# Minibinder mutations against nicotinate-nucleotide adenylyltransferase

The target was nicotinate-nucleotide adenylyltransferase from *Aquaticitalea lipolytica*.

Target sequence: MKTYVLGFILLGITNLNFAQNELAYVAVNNMDMLENSRVEATMLNTNFVEAFKLSKVPQRAQNFQKYVASYDISETSVYATKENTTYTVVFKEGDNTITNVYDQGGVILASDQSFTNIRLPYDIMANLAKSHPGWAFDKIQCDIKYMPNKTPLITYKVVLRQDDKRKMIKLSA

Starting binder sequence: MMSEDEEFYEKAKERARRAIILAFERGGILILVVIPKNSDLTPEQRRLVLEAIMEALDEVNEEFGGKYSEQVESLKEIIEKLL

Backbone model:
Amino acid sequence: MKTYVLGFILLGITNLNFAQNELAYVAVNNMDMLENSRVEATMLNTNFVEAFKLSKVPQRAQNFQKYVASYDISETSVYATKENTTYTVVFKEGDNTITNVYDQGGVILASDQSFTNIRLPYDIMANLAKSHPGWAFDKIQCDIKYMPNKTPLITYKVVLRQDDKRKMIKLSA
Amino acid sequence: MMSEDEEFYEKAKERARRAIILAFERGGILILVVIPKNSDLTPEQRRLVLEAIMEALDEVNEEFGGKYSEQVESLKEIIEKLL
Repeated sequence: MKTYVLGFILLGITNLNFAQNELAYVAVNNMDMLENSRVEATMLNTNFVEAFKLSKVPQRAQNFQKYVASYDISETSVYATKENTTYTVVFKEGDNTITNVYDQGGVILASDQSFTNIRLPYDIMANLAKSHPGWAFDKIQCDIKYMPNKTPLITYKVVLRQDDKRKMIKLSA
Repeated sequence: MMSEDEEFYEKAKERARRAIILAFERGGILILVVIPKNSDLTPEQRRLVLEAIMEALDEVNEEFGGKYSEQVESLKEIIEKLL
């Protein structure tokens, strides 16, 4: 009996060395891993995913949002089981960024997102085209702020171009 | 030869470099996980890890001919806010 107690203490000490070497890192996951079969892995953050579906966020952005909703913070080497803390995770895909705050259970407490060169919702695009005849769409940026139990704050920044003239229009959705 | 802090920094940078190279080769997603109050890292060690990641971003981007400069600058701005 006494021998097993000493063995347990020694194992606890050796595990601490691994935790110290792997806090705050950059990891890569292939976006192709976001097939339909991963939809069920988002059960924990279903409200997050549904908020963007209900807000008619473009499908390309929703694919990235589904990916981050399925991210398992508990499998990271920086996961601390003894403390009730939050984790800030930055996901970068090309020019798109999602920064999430997760609680210890993996629930998203906040999300700040920036998407470039995505499609406008049809009615926004149609209204801009109608009010700006002869102007072409140059750049579209979508910024999103999410909090649980709140409608996401979605802002479009649209740059229009006509010959040498440029005009930036900011729209809340 | 190297101090404990220098060895810690170089290990963090090497890990970051490998991940960034794979991301740029595959067009994948870069993930940065930050724990503001992890009891296993000192504030100085946390700073060293974040600085190592920023240096790795610059080094790998240069190895790719500067192809990802906008993405690298954007991520470094986020990391700097976490310092």

All structures and outcomes below were computed with a structural model and are plausible but untested predictions.

## Round 1: Q71E

Q71E produced weaker predicted binding than the starting design, which remained the reference. The mutation put a negative charge on the binder's third helix. Neither design docked convincingly, so no contact explained the difference.

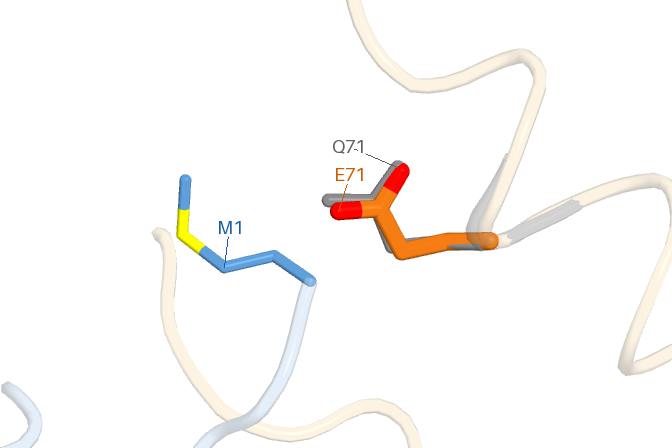
Q71E near target Met1, with the old binder overlaid on the new pose (old side chain gray, new one orange, target residues blue). The close-ups each come from a single predicted structure, whose polar contacts are dashed; a bond that most other predictions lack is treated as absent in the text.

## Round 2: A23L/I29H

The A23L/I29H variant's modelled grip was looser than before. It enlarged a side chain in the first helix and made a hydrophobic loop residue more polar. Docking stayed uncertain, and neither change could be singled out.

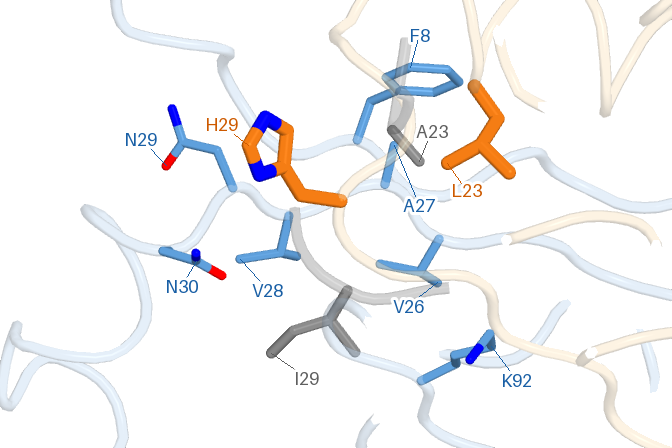
A23L/I29H with target Phe8, Val26 to Asn30 and Lys92.

## Round 3: R15L

The R15L variant was predicted to bind worse. Leucine removed a positive charge from the first helix, but with no reliable placement before or after, the cause was unclear.

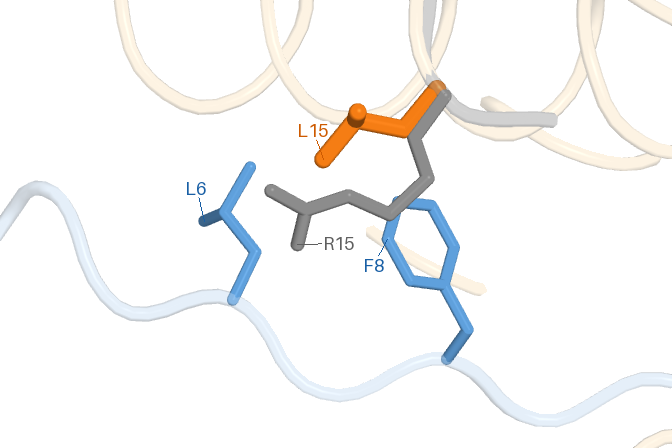
R15L near target Leu6 and Phe8, with the old binder overlaid on the new pose.

## Round 4: L22E

L22E gave tighter predicted binding and became the reference. The binder now settled on the target, with the new glutamate in its first helix only grazing target Leu6 and Val28. Such faint contact did not explain the gain, though a largely exposed position may suit a charge better than a leucine.

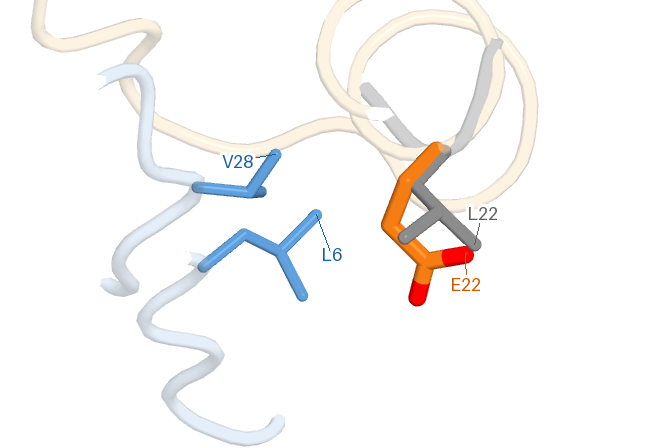
L22E with target Leu6 and Val28.

## Round 5: L30E

The computed grip of L30E was far looser than the reference's. Leu30, in the binder's strand, had formed a backbone hydrogen bond with target Lys92, and the variant had no dependable docking. Glutamate can make the same bond but favors strands less, so it may have unsettled the pairing.

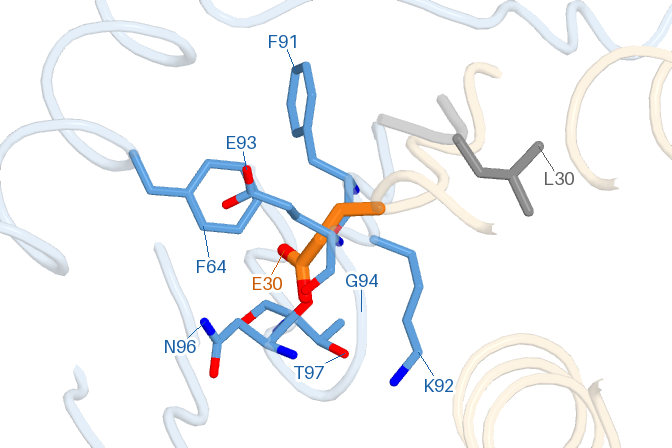
L30E overlaid on the earlier pose, near target Phe64 and Phe91 to Gly94.

## Round 6: A16Q

A16Q was expected to bind worse. Ala16 in the binder's first helix had made no consistent target contact, yet glutamine left the docking uncertain. The larger side chain may have crowded the binder's own fold.

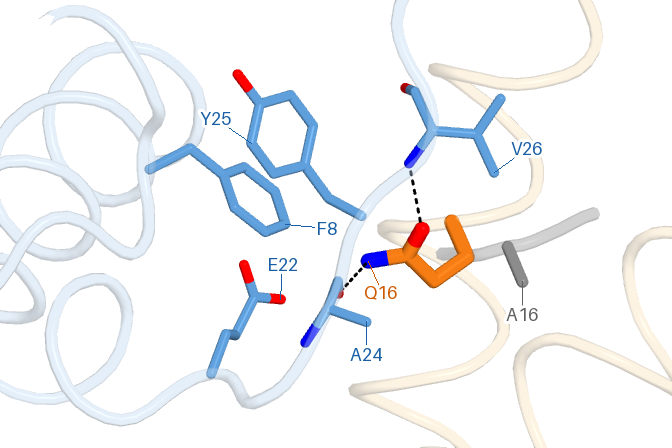
A16Q with target Phe8, Glu22 and Ala24 to Val26.

## Round 7: F8L

F8L strengthened predicted binding and was carried forward. Phe8 in the first helix had no lasting contact with the target, whereas leucine rested against target Leu23. Binder Ile35 also gained contact with target Ala24. The smaller, more flexible side chain probably fitted this hydrophobic loop segment better.

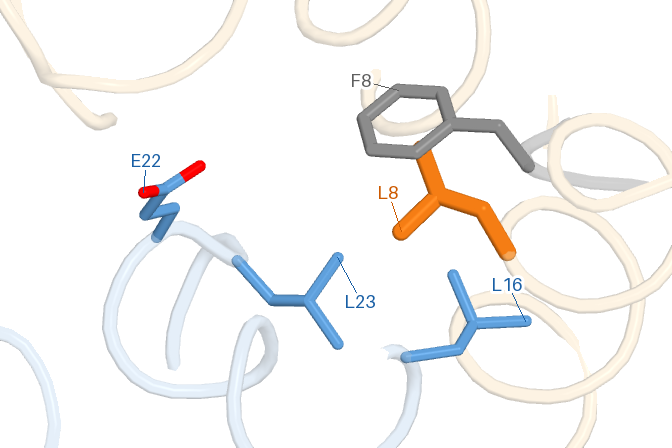
F8L with target Leu16, Glu22 and Leu23.

## Round 8: E7D/A19E

The E7D/A19E variant's predicted hold was far looser, and it lost its defined placement. Of these first-helix residues, Glu7 had no regular target contact, while Ala19 had lain against target Val26 and Ala27. A charge pressed into that nonpolar patch was the likelier cause, although it was not tested alone.

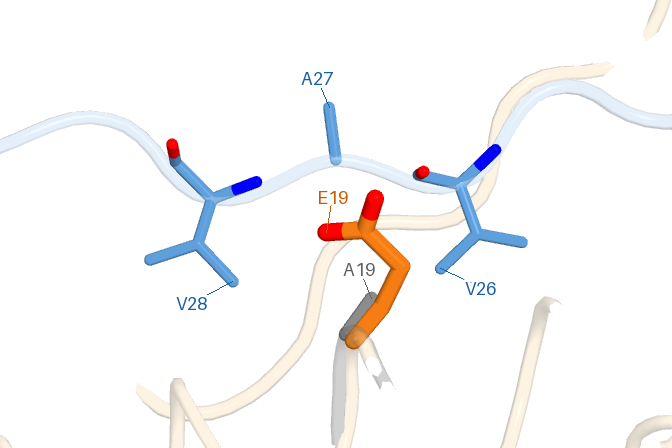
A19E overlaid on the earlier pose, with target Val26, Ala27 and Val28.

## Round 9: V34Y

V34Y was modelled as binding much worse. Val34, just past the binder's strand, had touched target Thr88 and paired with its backbone. With tyrosine, no clear docking remained, suggesting that a bulky ring could not replace the compact, β-branched valine.

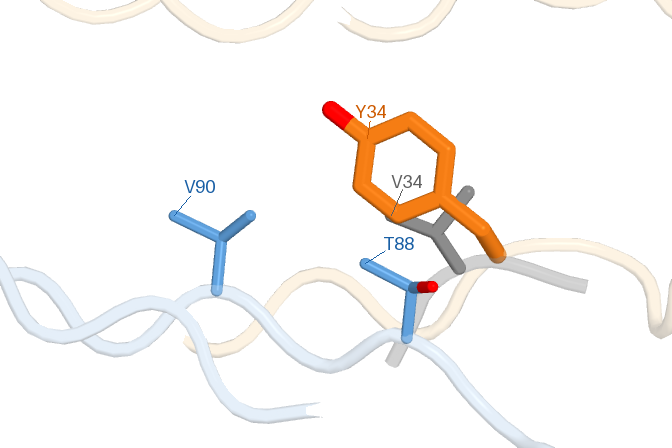
V34Y with target Thr88 and Val90.

## Round 10: E7K/L32I

E7K/L32I produced much tighter predicted binding and became the reference. Lys7, like the glutamate before it, made no persistent target contact. In the strand, Ile32 kept the backbone hydrogen bond to target Val90 and added contact with target Val26. Binder Asn38 came to rest on target Thr85, while binder Ile35 left target Leu23 and Ala24.

Isoleucine's preference for strands offered one explanation, but the charge reversal could also have contributed.

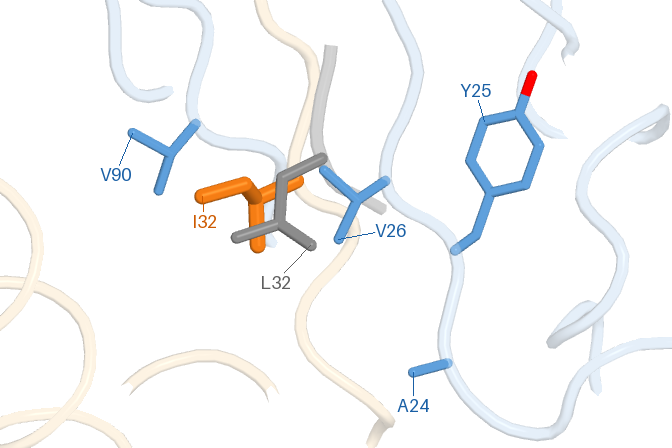
L32I with target Ala24 to Val26 and Val90.

## Round 11: I31V/N38K

The modelled grip of I31V/N38K was far looser than before. Ile31 in the strand had contacted target Tyr67, Tyr71 and Phe91 and bonded to the backbone of target Ala27. Valine kept only Tyr71 and Phe91.

In the following loop, Asn38 had hydrogen-bonded to target Lys82 and Thr85, whereas lysine merely brushed target Asn84 and Thr85. Either set of losses could have mattered.

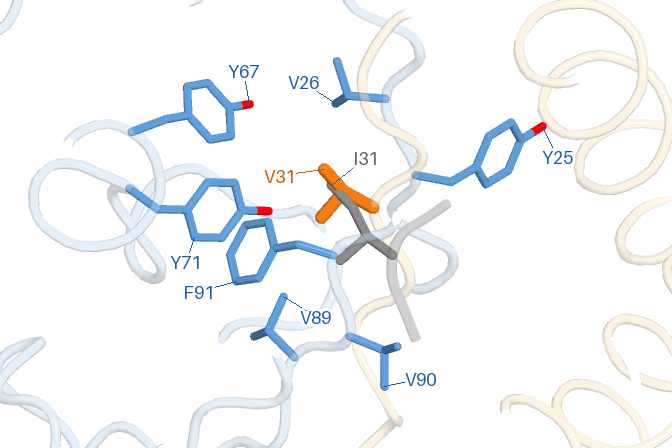
I31V with target Tyr67, Tyr71 and Phe91 among its neighbors.

## Round 12: I31P/I32L

I31P/I32L was predicted to bind far worse and could not be placed reliably. Both residues had paired with the target's backbone, Ile31 at Ala27 and Ile32 at Val90. Earlier references had docked with Leu32, which pointed toward the proline: it lacks a backbone NH and tends to disrupt strands.

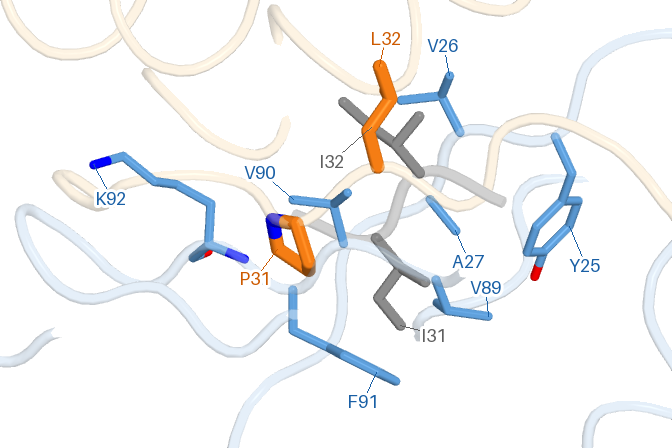
I31P/I32L overlaid on the earlier pose, with target Tyr25 to Ala27 and Val89 to Lys92.

## Round 13: N38K

N38K alone gave much weaker computed binding. Lysine still touched target Thr85 and made a backbone hydrogen bond to it, but the bond to target Lys82 disappeared. The binder shifted, its Ile29 leaving target Phe64, Tyr67 and Phe91 while its Leu30 took over Phe64 and Tyr67.

A long, positive side chain probably fitted poorly near target Lys82. This mutation could account for the result of round 11.

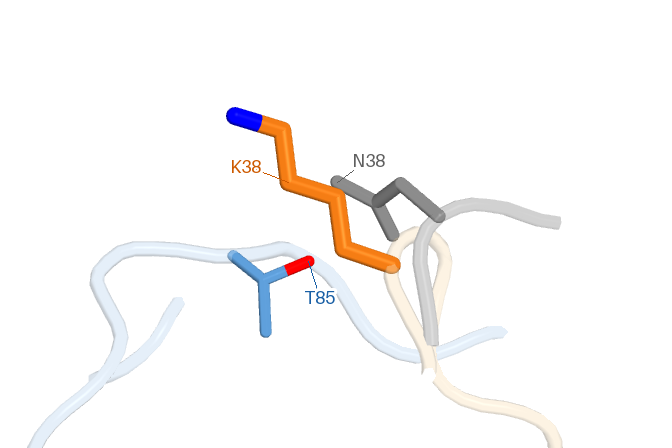
N38K with target Thr85, the old binder overlaid on the new pose.

## Round 14: I35M/P36V

The I35M/P36V variant's expected grip was far looser, with no settled docking. In the binder's loop, Ile35 had only skimmed target Val78, but Pro36 had sat against target Thr85 and Tyr87. Losing the rigid proline ring beside that tyrosine was a plausible cause, though methionine may have shared responsibility.

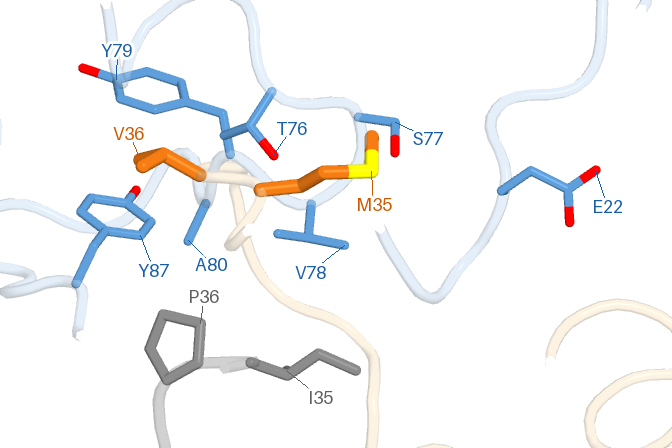
I35M/P36V overlaid on the earlier pose, near target Val78 and Tyr87.

## Round 15: A12V/E22D

A12V/E22D was predicted to bind worse. Both first-helix positions stayed peripheral: residue 12 went from grazing target Glu22 to grazing target Leu23 and Ala24, and residue 22 still just reached target Val28. Binder Ile35 and Ile78 gained contact with target Leu23 and Thr97, respectively, while binder Asn38 no longer nestled against target Thr85. These mixed changes gave no clear explanation, although both new residues favor helices less.

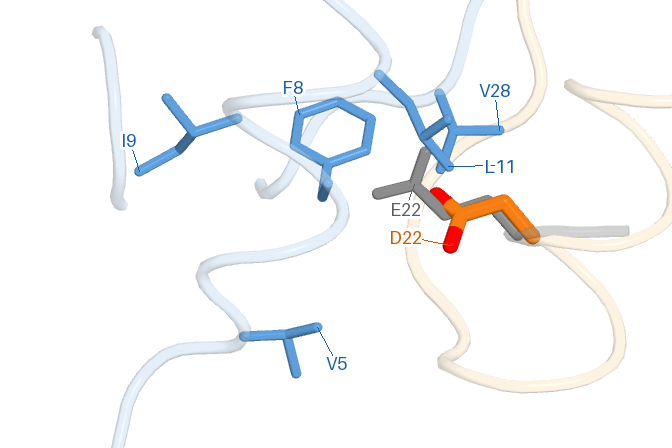
E22D with target Val5, Phe8, Ile9, Leu11 and Val28.

## Round 16: I29Y/N38W

I29Y/N38W produced far weaker predicted binding. Ile29 had paired with the backbone of target Asn29 and lain among target Met31, Phe64, Tyr67, Phe91 and Glu93. Tyrosine reached only Glu93 and Gly94. Trp38 traded target Lys82 and Thr85 for Thr86 and Thr88.

The strand pairing also slid, with binder Ile31 replacing Leu30 as the partner of target Lys92 and leaving target Tyr67 and Tyr71. One or both rings were probably too large for the original alignment.

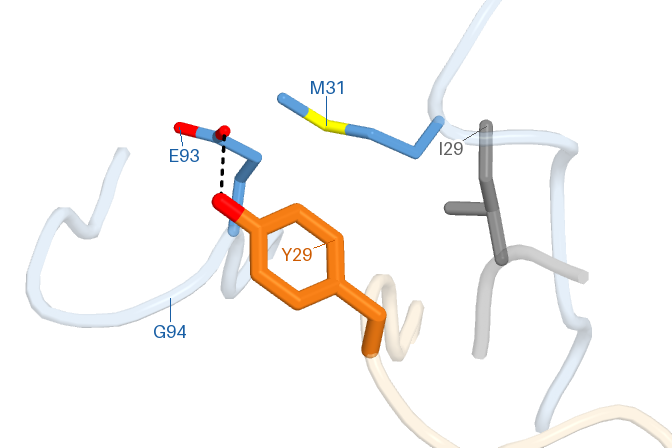
I29Y with target Met31, Glu93 and Gly94, the old binder overlaid on the new pose.

## Round 17: I31V/I35P

The computed grip of I31V/I35P was tighter than before, making it the reference. As in round 11, Val31 kept target Tyr71 and Phe91 but gave up Tyr67 and the Ala27 backbone bond. Pro35 lay against target Leu23, where isoleucine had only glanced off target Val78. Binder Leu30 gained contact with target Lys92, and binder Gln71 hydrogen-bonded to that lysine and touched target Asp95.

Proline may have stiffened the loop in a useful shape. Valine was evidently tolerated, but neither mutation was tested alone.

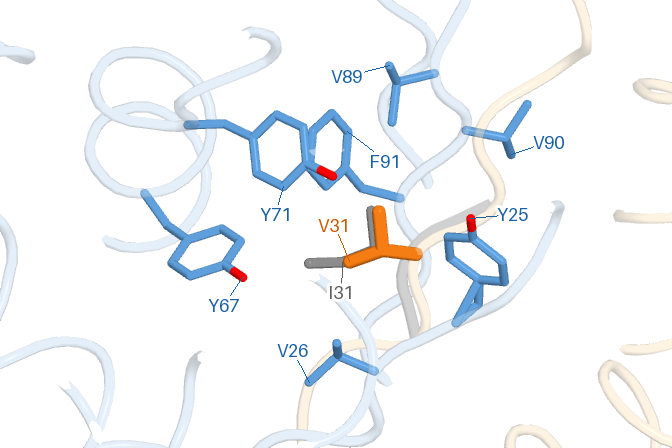
I31V with target Tyr25, Val26, Tyr67, Tyr71 and Val89 to Phe91.

## Round 18: D40N/E70D

D40N/E70D was predicted to bind about as well, and the reference was kept. In the loop, Asn40 replaced a salt bridge to target Lys82 with a hydrogen bond, and also bonded to target Glu22. In the third helix, the shorter Asp70 lost the salt bridge to target Lys139. Binder Arg15 and Leu41 gained contacts with target Ser77 and Glu22, respectively, so gains and losses may have cancelled.

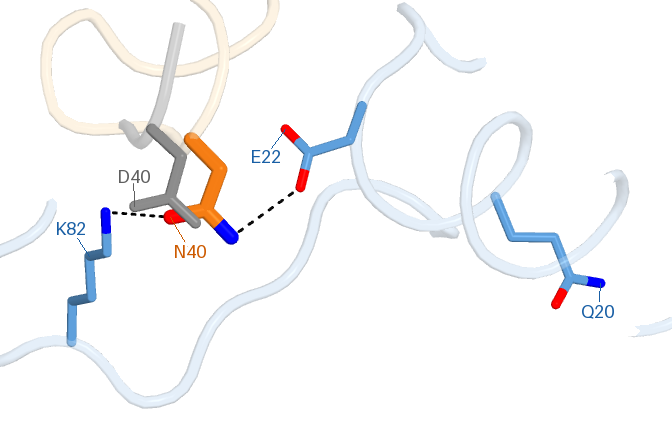
D40N with target Gln20, Glu22 and Lys82.

## Resulting design

The best design came from round 17 and carried E7K/F8L/L22E/I31V/L32I/I35P. Its interface was modelled with confidence, and its predicted binding was far better than the starting design's.

Final binder sequence: MMSEDEKLYEKAKERARRAIIEAFERGGILVIVVPPKNSDLTPEQRRLVLEAIMEALDEVNEEFGGKYSEQVESLKEIIEKLL

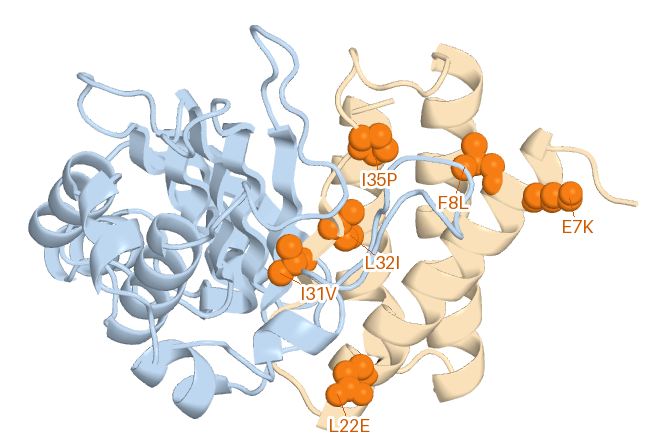
The final complex, with the target pale blue, the binder pale orange and side chains differing from the start as orange spheres.

## What the target wants from a binder

The predictions favored backbone pairing of binder Leu30, Ile32 and Val34 with target Lys92, Val90 and Thr88. This stretch suited aliphatic, mostly β-branched side chains. Binder Ile29 and Val31 covered the target's aromatic patch of Phe64, Tyr67, Tyr71 and Phe91, and binder Val33 met target Tyr25, Val78 and Val89.

In the next loop, the models favored prolines at 35 and 36, against target Leu23 and Tyr87, and a short, polar Asn38 bonding to target Lys82 and Thr85. The binder's helices added nonpolar contacts through Val49, Leu75, Ile78 and Leu82, plus polar links from Arg15 to target Glu22 and from Gln71 to target Lys92 and Asp95. The salt bridges from binder Asp40 and Glu70 appeared replaceable.

The predictions argued against glutamate at binder position 30, tyrosine at 34, lysine at 38, glutamine at 16 and, with less structural explanation, leucine at 15 or glutamate at 71. On evidence from paired mutations only, they also disfavored a charge at 19, proline at 31, rings at 29 or 38, and the loss of Pro36.